# A nanobody against a LysR family substrate-binding protein

The surface covered by this nanobody combined helix, strand and loop, with exposed hydrophobic side chains lying among polar and charged ones. It belonged to a LysR family transcriptional regulator substrate-binding protein from Cohnella sp., of which the sequence here may be a single domain.

Target: MPLYTEEFAVAVSRSSEWSAHSHIYLKELKDLSLVLFPNNHHCRKLINSYCEDQGFDLKPVIETSAMISLKRLVKNNIGGTVLPRTVLQTWDDRYYHIVSLVEPTPERDIGIVYRSDKFLGQAGKRFISSVQERFK

Starting nanobody: EVQLVESGGGLVQPGGSLRLSCAASGRTSSIYAMGWFRQAPGQEREFVALINWDSGITDYSDSAKGRFTISRDNAKNTVYLQMNSLKPEDTGVYFCAAFVKGTRPFGYWGQGTQVTVSS

Predicted starting complex, target first:
Amino acid sequence: MPLYTEEFAVAVSRSSEWSAHSHIYLKELKDLSLVLFPNNHHCRKLINSYCEDQGFDLKPVIETSAMISLKRLVKNNIGGTVLPRTVLQTWDDRYYHIVSLVEPTPERDIGIVYRSDKFLGQAGKRFISSVQERFK
Amino acid sequence: EVQLVESGGGLVQPGGSLRLSCAASGRTSSIYAMGWFRQAPGQEREFVALINWDSGITDYSDSAKGRFTISRDNAKNTVYLQMNSLKPEDTGVYFCAAFVKGTRPFGYWGQGTQVTVSS
């Protein structure tokens, strides 16, 4: 049950040569130094599938599962990263720049999953309605 | 095209010090940063310290700040990690990394050196 579509973008250091660009084409990712989550991470799997459709694989300079480490490596211009724009928008814009990823823009649907065979009390019904109203 | 050899690991008591070294050889002219990462058993490899090769600007993990110092010797293509006030949670294998620019950016890693902090 989708609520909205979430696009992915690139974050780079403010000191990156890419920080002056308004966008990056998906196929250009093969030429960037990248810091990424490992292949078993859902964000990484999505980006991998888009790149595979374009005929290339991502080869990051480093993989890390820790968000704190990933942010530090990007801040220090070790490489850019690819994450949902909503995540990147929380990062300190004194150190980071968000660059649009285009042709194509990787996207995923975000939704609520619940068991329909369970009885939903009034609190559960209000929670689901509240979430749906917030993302209209 | 870049080989990294770590040294300086060992067994030390809490509060002790160690100095790690990482010598880079091969096509070192394209290195733009070097750093130290560590991995404890059953844990993921984590960032410890980083030095930008040209600017000399450094950064540290929160756990390393104030206790560890990364430095470099450009003439020897060597990076060092001075580790002071060591704690048992610093135990792990310490890996050196070198990040290389060019037509295909790449990260090179050493085989690691064991650091054990135990009473």

All structures were predicted, and all effects on binding were estimated from those models rather than measured. Residues are numbered sequentially along each chain, not by an antibody scheme. Each step modified the template, meaning the best design up to that point.

## CDR2 and the CDR3 loop

In step 1, binder Leu50 to Ile, Asp59 to Gln, Phe99 to Ile and Thr103 to Arg were together strongly disfavored by the calculation. The variant could not be placed reliably on the target. In the template, Asp59 formed a salt bridge with target Arg72, and Phe99 lay against target Val61, Ile62 and Ile78. Losing the charge or the ring may have been costly, but the effects could not be separated.

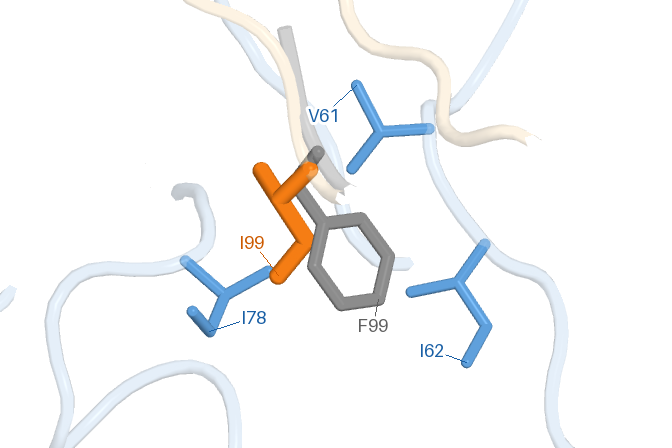
Binder Phe99 to Ile, overlaid on the earlier pose near target Val61, Ile62 and Ile78, with the old side chain gray, the new one orange and target residues blue. Each close-up shows one of several predicted models, with close polar atoms joined by dashes; some don't hold up in repeat predictions, and the text doesn't count them.

Step 2 made Leu50 to Ile alone, and the calculation favored it. Both isomers rested against target Asn76 and Ile78, so the contacts did not explain the gain, although isoleucine's branching near the backbone may have fitted better. This variant became the template.

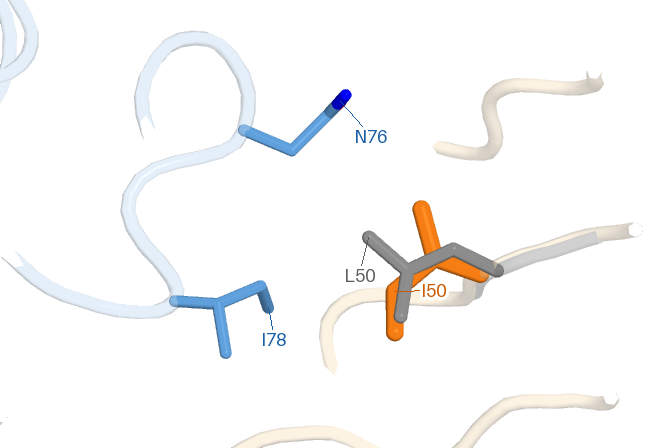
Binder Leu50 to Ile beside target Asn76 and Ile78.

Step 3 combined Ala33 to Phe, Ile50 to Gln, Asp59 to Trp and Gly107 to Val, and was heavily disfavored. No dependable binding arrangement emerged. The set put a polar amide beside target Ile78, removed the charge facing target Arg72 and enlarged two small residues at the interface, any of which could have interfered.

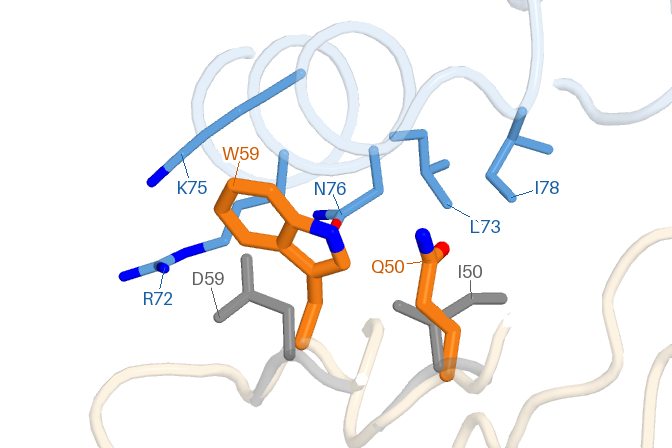
Binder Asp59 to Trp and Ile50 to Gln, overlaid on the earlier pose near target Arg72, Asn76 and Ile78.

The calculation favored step 4, Phe106 to Ala in CDR3. Old and new side chains alike only grazed target Val61, and binder Phe37 lost its contact with target Leu73, so no added contact accounted for the result. Removing a large ring that did little at the interface may have let the loop settle. The template now carried Ile50 and Ala106.

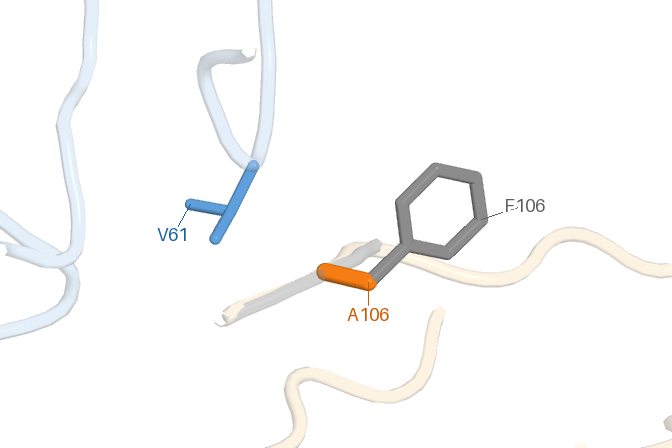
Binder Phe106 to Ala near target Val61.

## CDR1 and the residues around target Val61 and Ile78

Step 5 introduced Tyr32 to Thr, Phe99 to Val, Thr103 to Lys and Pro105 to Phe, a set the calculation strongly disfavored. Binder Tyr32 had hydrogen-bonded to target Ser33 and the Ile78 backbone while leaning on Ile78; threonine held no lasting contact. Val99 retained target Val61 and Ile62 but fell short of Ile78, and position 103 remained unengaged. Phe105 touched target Leu32 as well as Ser33. The two shortened aromatic positions had both withdrawn from Ile78, a plausible but unproven cause.

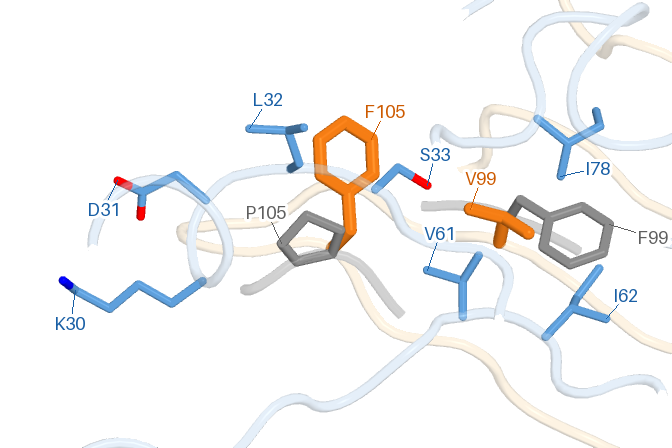
Binder Pro105 to Phe and Phe99 to Val, with target Leu32, Ser33, Val61, Ile62 and Ile78.

Tyr32 to Thr, Asp59 to Gln, Pro105 to Lys and Gly107 to Trp made up step 6, which was also sharply disfavored. The position of the nanobody became uncertain. Glutamine can form hydrogen bonds but cannot replace a salt bridge to target Arg72, and threonine lacks tyrosine's reach, so there was more than one possible cause.

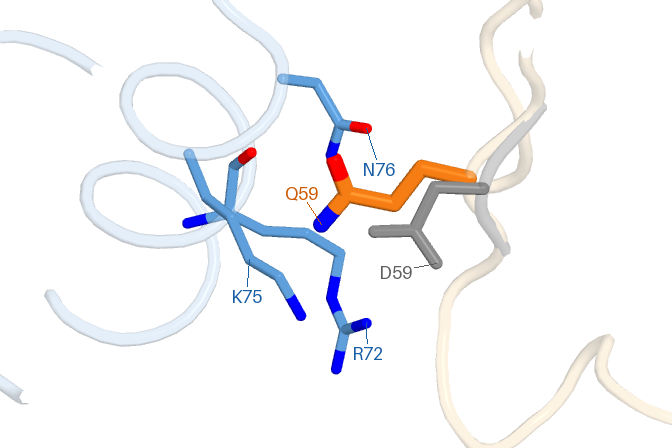
Binder Asp59 to Gln, overlaid on the earlier pose near target Arg72, Lys75 and Asn76.

In step 7, the calculation disfavored Ile50 to Met, Asp59 to Ala, Phe99 to Val and Ala106 to Leu by a wide margin. It found no trustworthy complex. Ala59 could offer neither the salt bridge to target Arg72 nor the hydrogen bond to Asn76, while Leu106 restored bulk where trimming had helped. Again, no single substitution could be blamed.

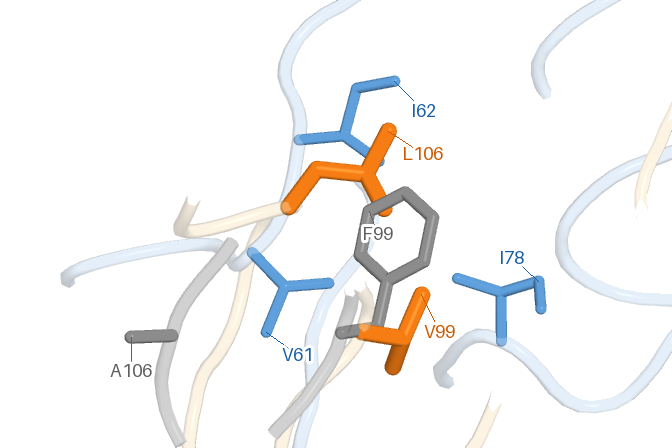
Binder Phe99 to Val and Ala106 to Leu, overlaid on the earlier pose near target Val61, Ile62 and Ile78.

Step 8, Pro105 to Leu alone, was strongly disfavored. Proline had rested on target Ser33, whereas leucine lay against Asp31 and Leu32. Binder Asp59 also lost its close packing with target Arg72. Proline restricts the backbone, so replacing it in this template may have unsettled CDR3, leaving a hydrophobic side chain beside an acidic one.

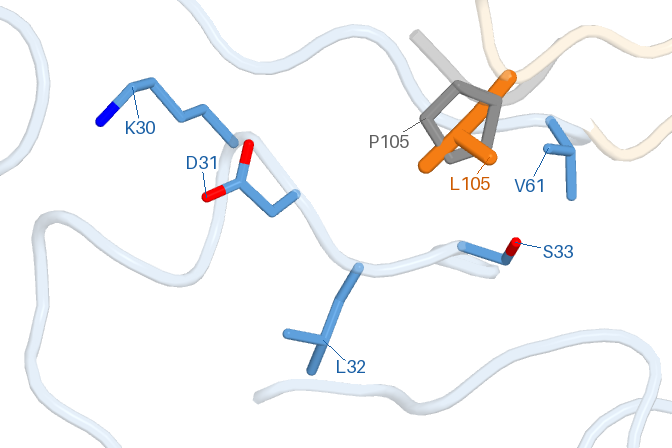
Binder Pro105 to Leu near target Asp31, Leu32 and Ser33.

Gly107 to Ala, in step 9, was disfavored by the calculation. The added methyl group turned a glancing contact with target Val61 into a firm one, but binder Asp59 no longer nestled against target Arg72. This loop may have benefited from glycine's flexibility or small size.

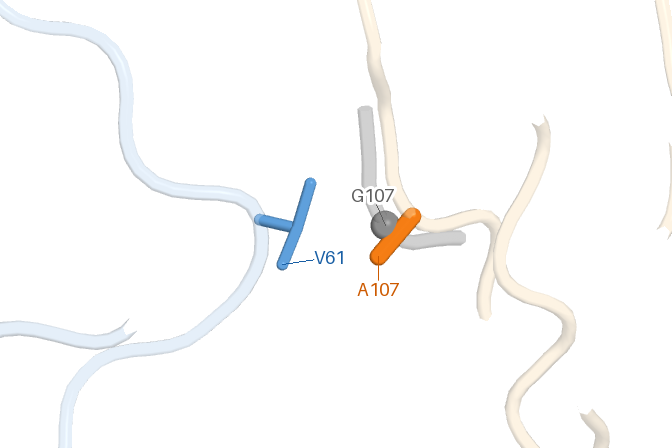
Binder Gly107 to Ala beside target Val61.

Step 10 brought together Tyr32 to His, Ile50 to Leu, Phe99 to Ser and Pro105 to Ser, and was strongly disfavored. No clear binding mode was predicted. Serine at position 99 would leave target Val61, Ile62 and Ile78 with little hydrophobic cover, though the other substitutions could have contributed.

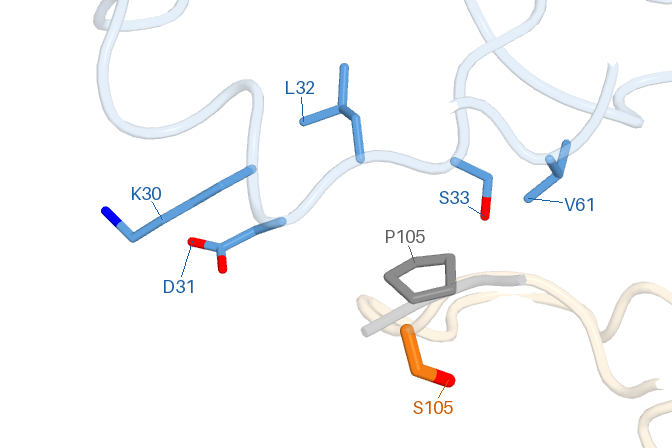
Binder Pro105 to Ser near target Leu32, Ser33 and Val61.

## Side chains facing target Asn76, Ile78 and their neighbors

The calculation was essentially indifferent to step 11, Ile50 to Val. Valine kept the contacts with target Asn76 and Ile78, although binder Asp59 fitted less closely against target Arg72. Isoleucine's extra carbon was apparently dispensable, but with no clear gain the template kept Ile50.

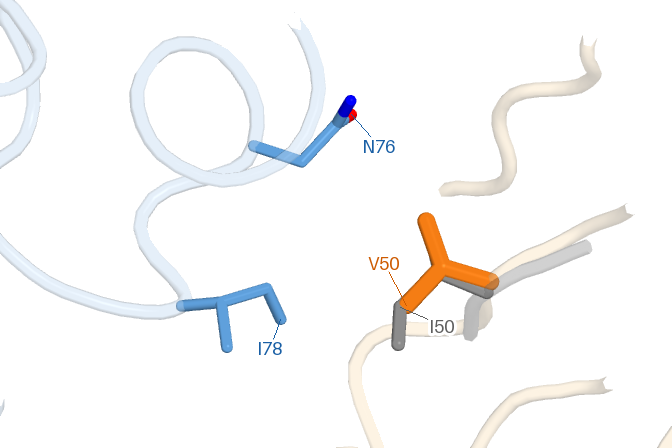
Binder Ile50 to Val beside target Asn76 and Ile78.

For step 12, Tyr32 to Phe, Phe99 to Tyr, Gly102 to Thr and Pro105 to Ile were heavily disfavored as a group. The complex could not be modelled with confidence. Both rings survived, but position 32 lost its hydrogen-bonding hydroxyl and position 99 gained one facing hydrophobic target residues. Replacing glycine and proline may also have reshaped CDR3.

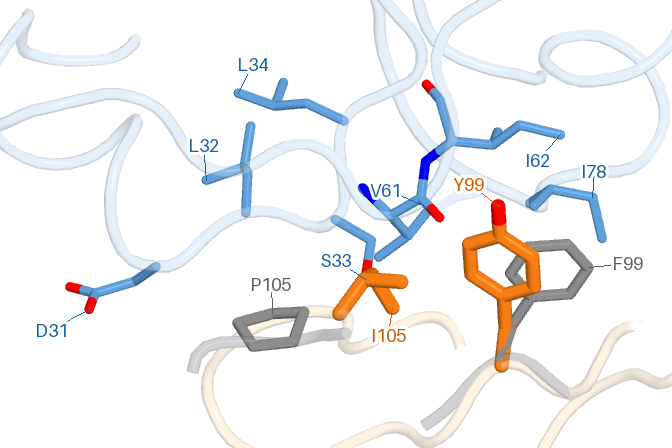
Binder Pro105 to Ile and Phe99 to Tyr, overlaid on the earlier pose near target Ser33, Val61, Ile62 and Ile78.

Step 13 isolated Tyr32 to Ser, which the calculation disfavored. Serine kept a hydroxyl but lost the contacts with target Ser33 and Ile78. Binder Lys101 gained a hydrogen bond to the backbone of target Asn77, and Phe37 regained target Leu73, without making up the difference. Tyrosine's value probably lay in holding a ring against the surface and a hydroxyl far enough out.

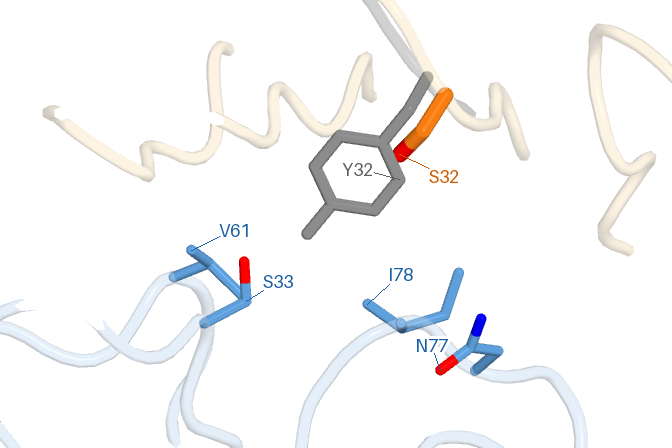
Binder Tyr32 to Ser near target Ser33, Asn77 and Ile78.

Ile50 to Tyr followed in step 14 and was strongly disfavored. Tyrosine still touched target Asn76 and Ile78 and even added a hydrogen bond to the Asn76 backbone. The contacts alone did not explain the penalty; the ring was probably too bulky for a site that accepted leucine, isoleucine and valine.

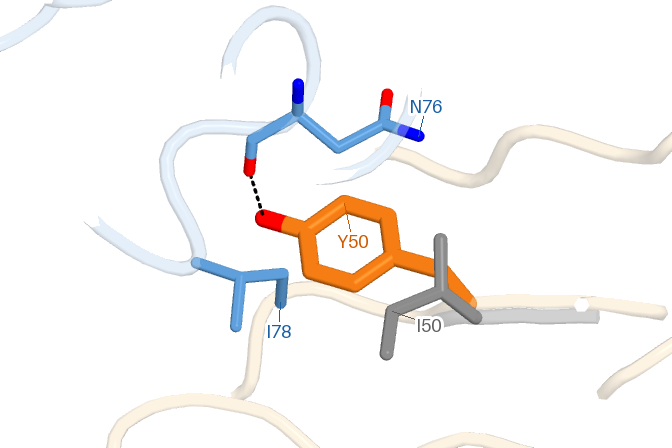
Binder Ile50 to Tyr beside target Asn76 and Ile78.

## CDR3 along target Ser33 and Val61

The calculation disfavored Gly107 to Arg in step 15. Arginine lay against target Val61 and hydrogen-bonded to its backbone, but binder Pro105 lost contact with target Ser33. As with alanine, a side chain here gained local contact while another was lost, suggesting that this template had little room to adjust.

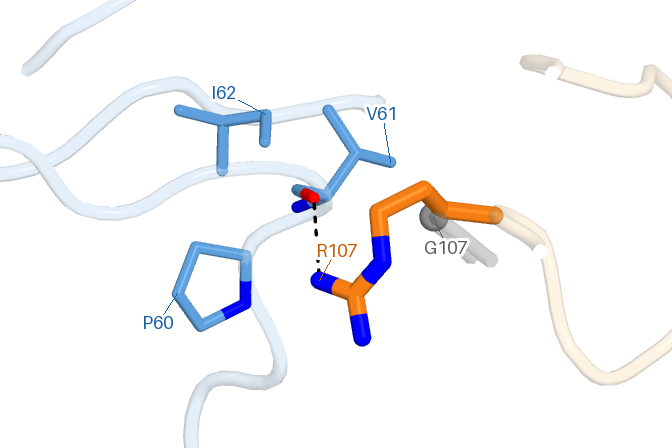
Binder Gly107 to Arg near target Pro60, Val61 and Ile62.

Step 16 combined Ile50 to Leu, Gly102 to Glu, Pro105 to Leu and Gly107 to Ala, and was favored by the calculation. Leu50 kept target Asn76 and Ile78, while Glu102 made no persistent contact. Leu105 now lay against target Val61 and Ile78, its backbone hydrogen-bonded to target Ser33, and Ala107 also met Val61. Binder Tyr32 exchanged its earlier hydrogen bonds for one to target Asn77.

Leu105 and Ala107 had each been disfavored alone, and isoleucine had earlier outperformed Leu50. The combination may have rearranged CDR3 so that Leu105 reached hydrophobic partners instead of target Asp31, but no one substitution could be credited. This variant became the template.

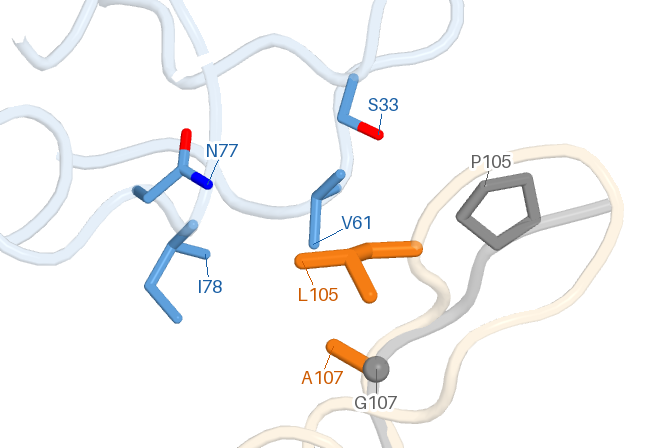
Binder Pro105 to Leu and Gly107 to Ala near target Ser33, Val61, Asn77 and Ile78, with the old binder overlaid on the new pose.

## What the predictions favor on this surface

The step 16 design was the best overall, strongly favored over the start and modelled with a confident interface. It differed from the starting nanobody by Glu102, Leu105, Ala106 and Ala107.

Final nanobody: EVQLVESGGGLVQPGGSLRLSCAASGRTSSIYAMGWFRQAPGQEREFVALINWDSGITDYSDSAKGRFTISRDNAKNTVYLQMNSLKPEDTGVYFCAAFVKETRLAAYWGQGTQVTVSS

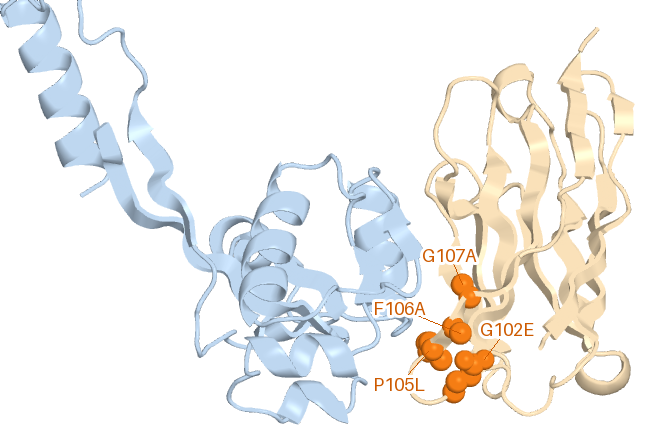
The final complex, with the target pale blue, the binder pale orange and side chains that differ from the start as orange spheres.

The predictions favored hydrophobic cover for target Val61, Ile62, Leu73 and Ile78, supplied by binder Phe99, Leu105 and Ala107 and framework Phe37, Phe47 and Trp109. Target Arg72 was paired with acidic binder Asp59 and Asp62, while binder Glu44 hydrogen-bonded to target Ser65 and Arg104 to the target Lys30 backbone. Every variant replacing Asp59 or Phe99 was strongly disfavored, though neither was changed alone.

Elsewhere in the binder, the calculation preferred tyrosine at 32, a modest aliphatic side chain at 50 and a small residue at 106. It argued against shortening Tyr32, placing a bulky ring at 50, or replacing Pro105 or Gly107 in isolation. Leucine and alanine at those two loop positions were favored only together, alongside Leu50 and Glu102.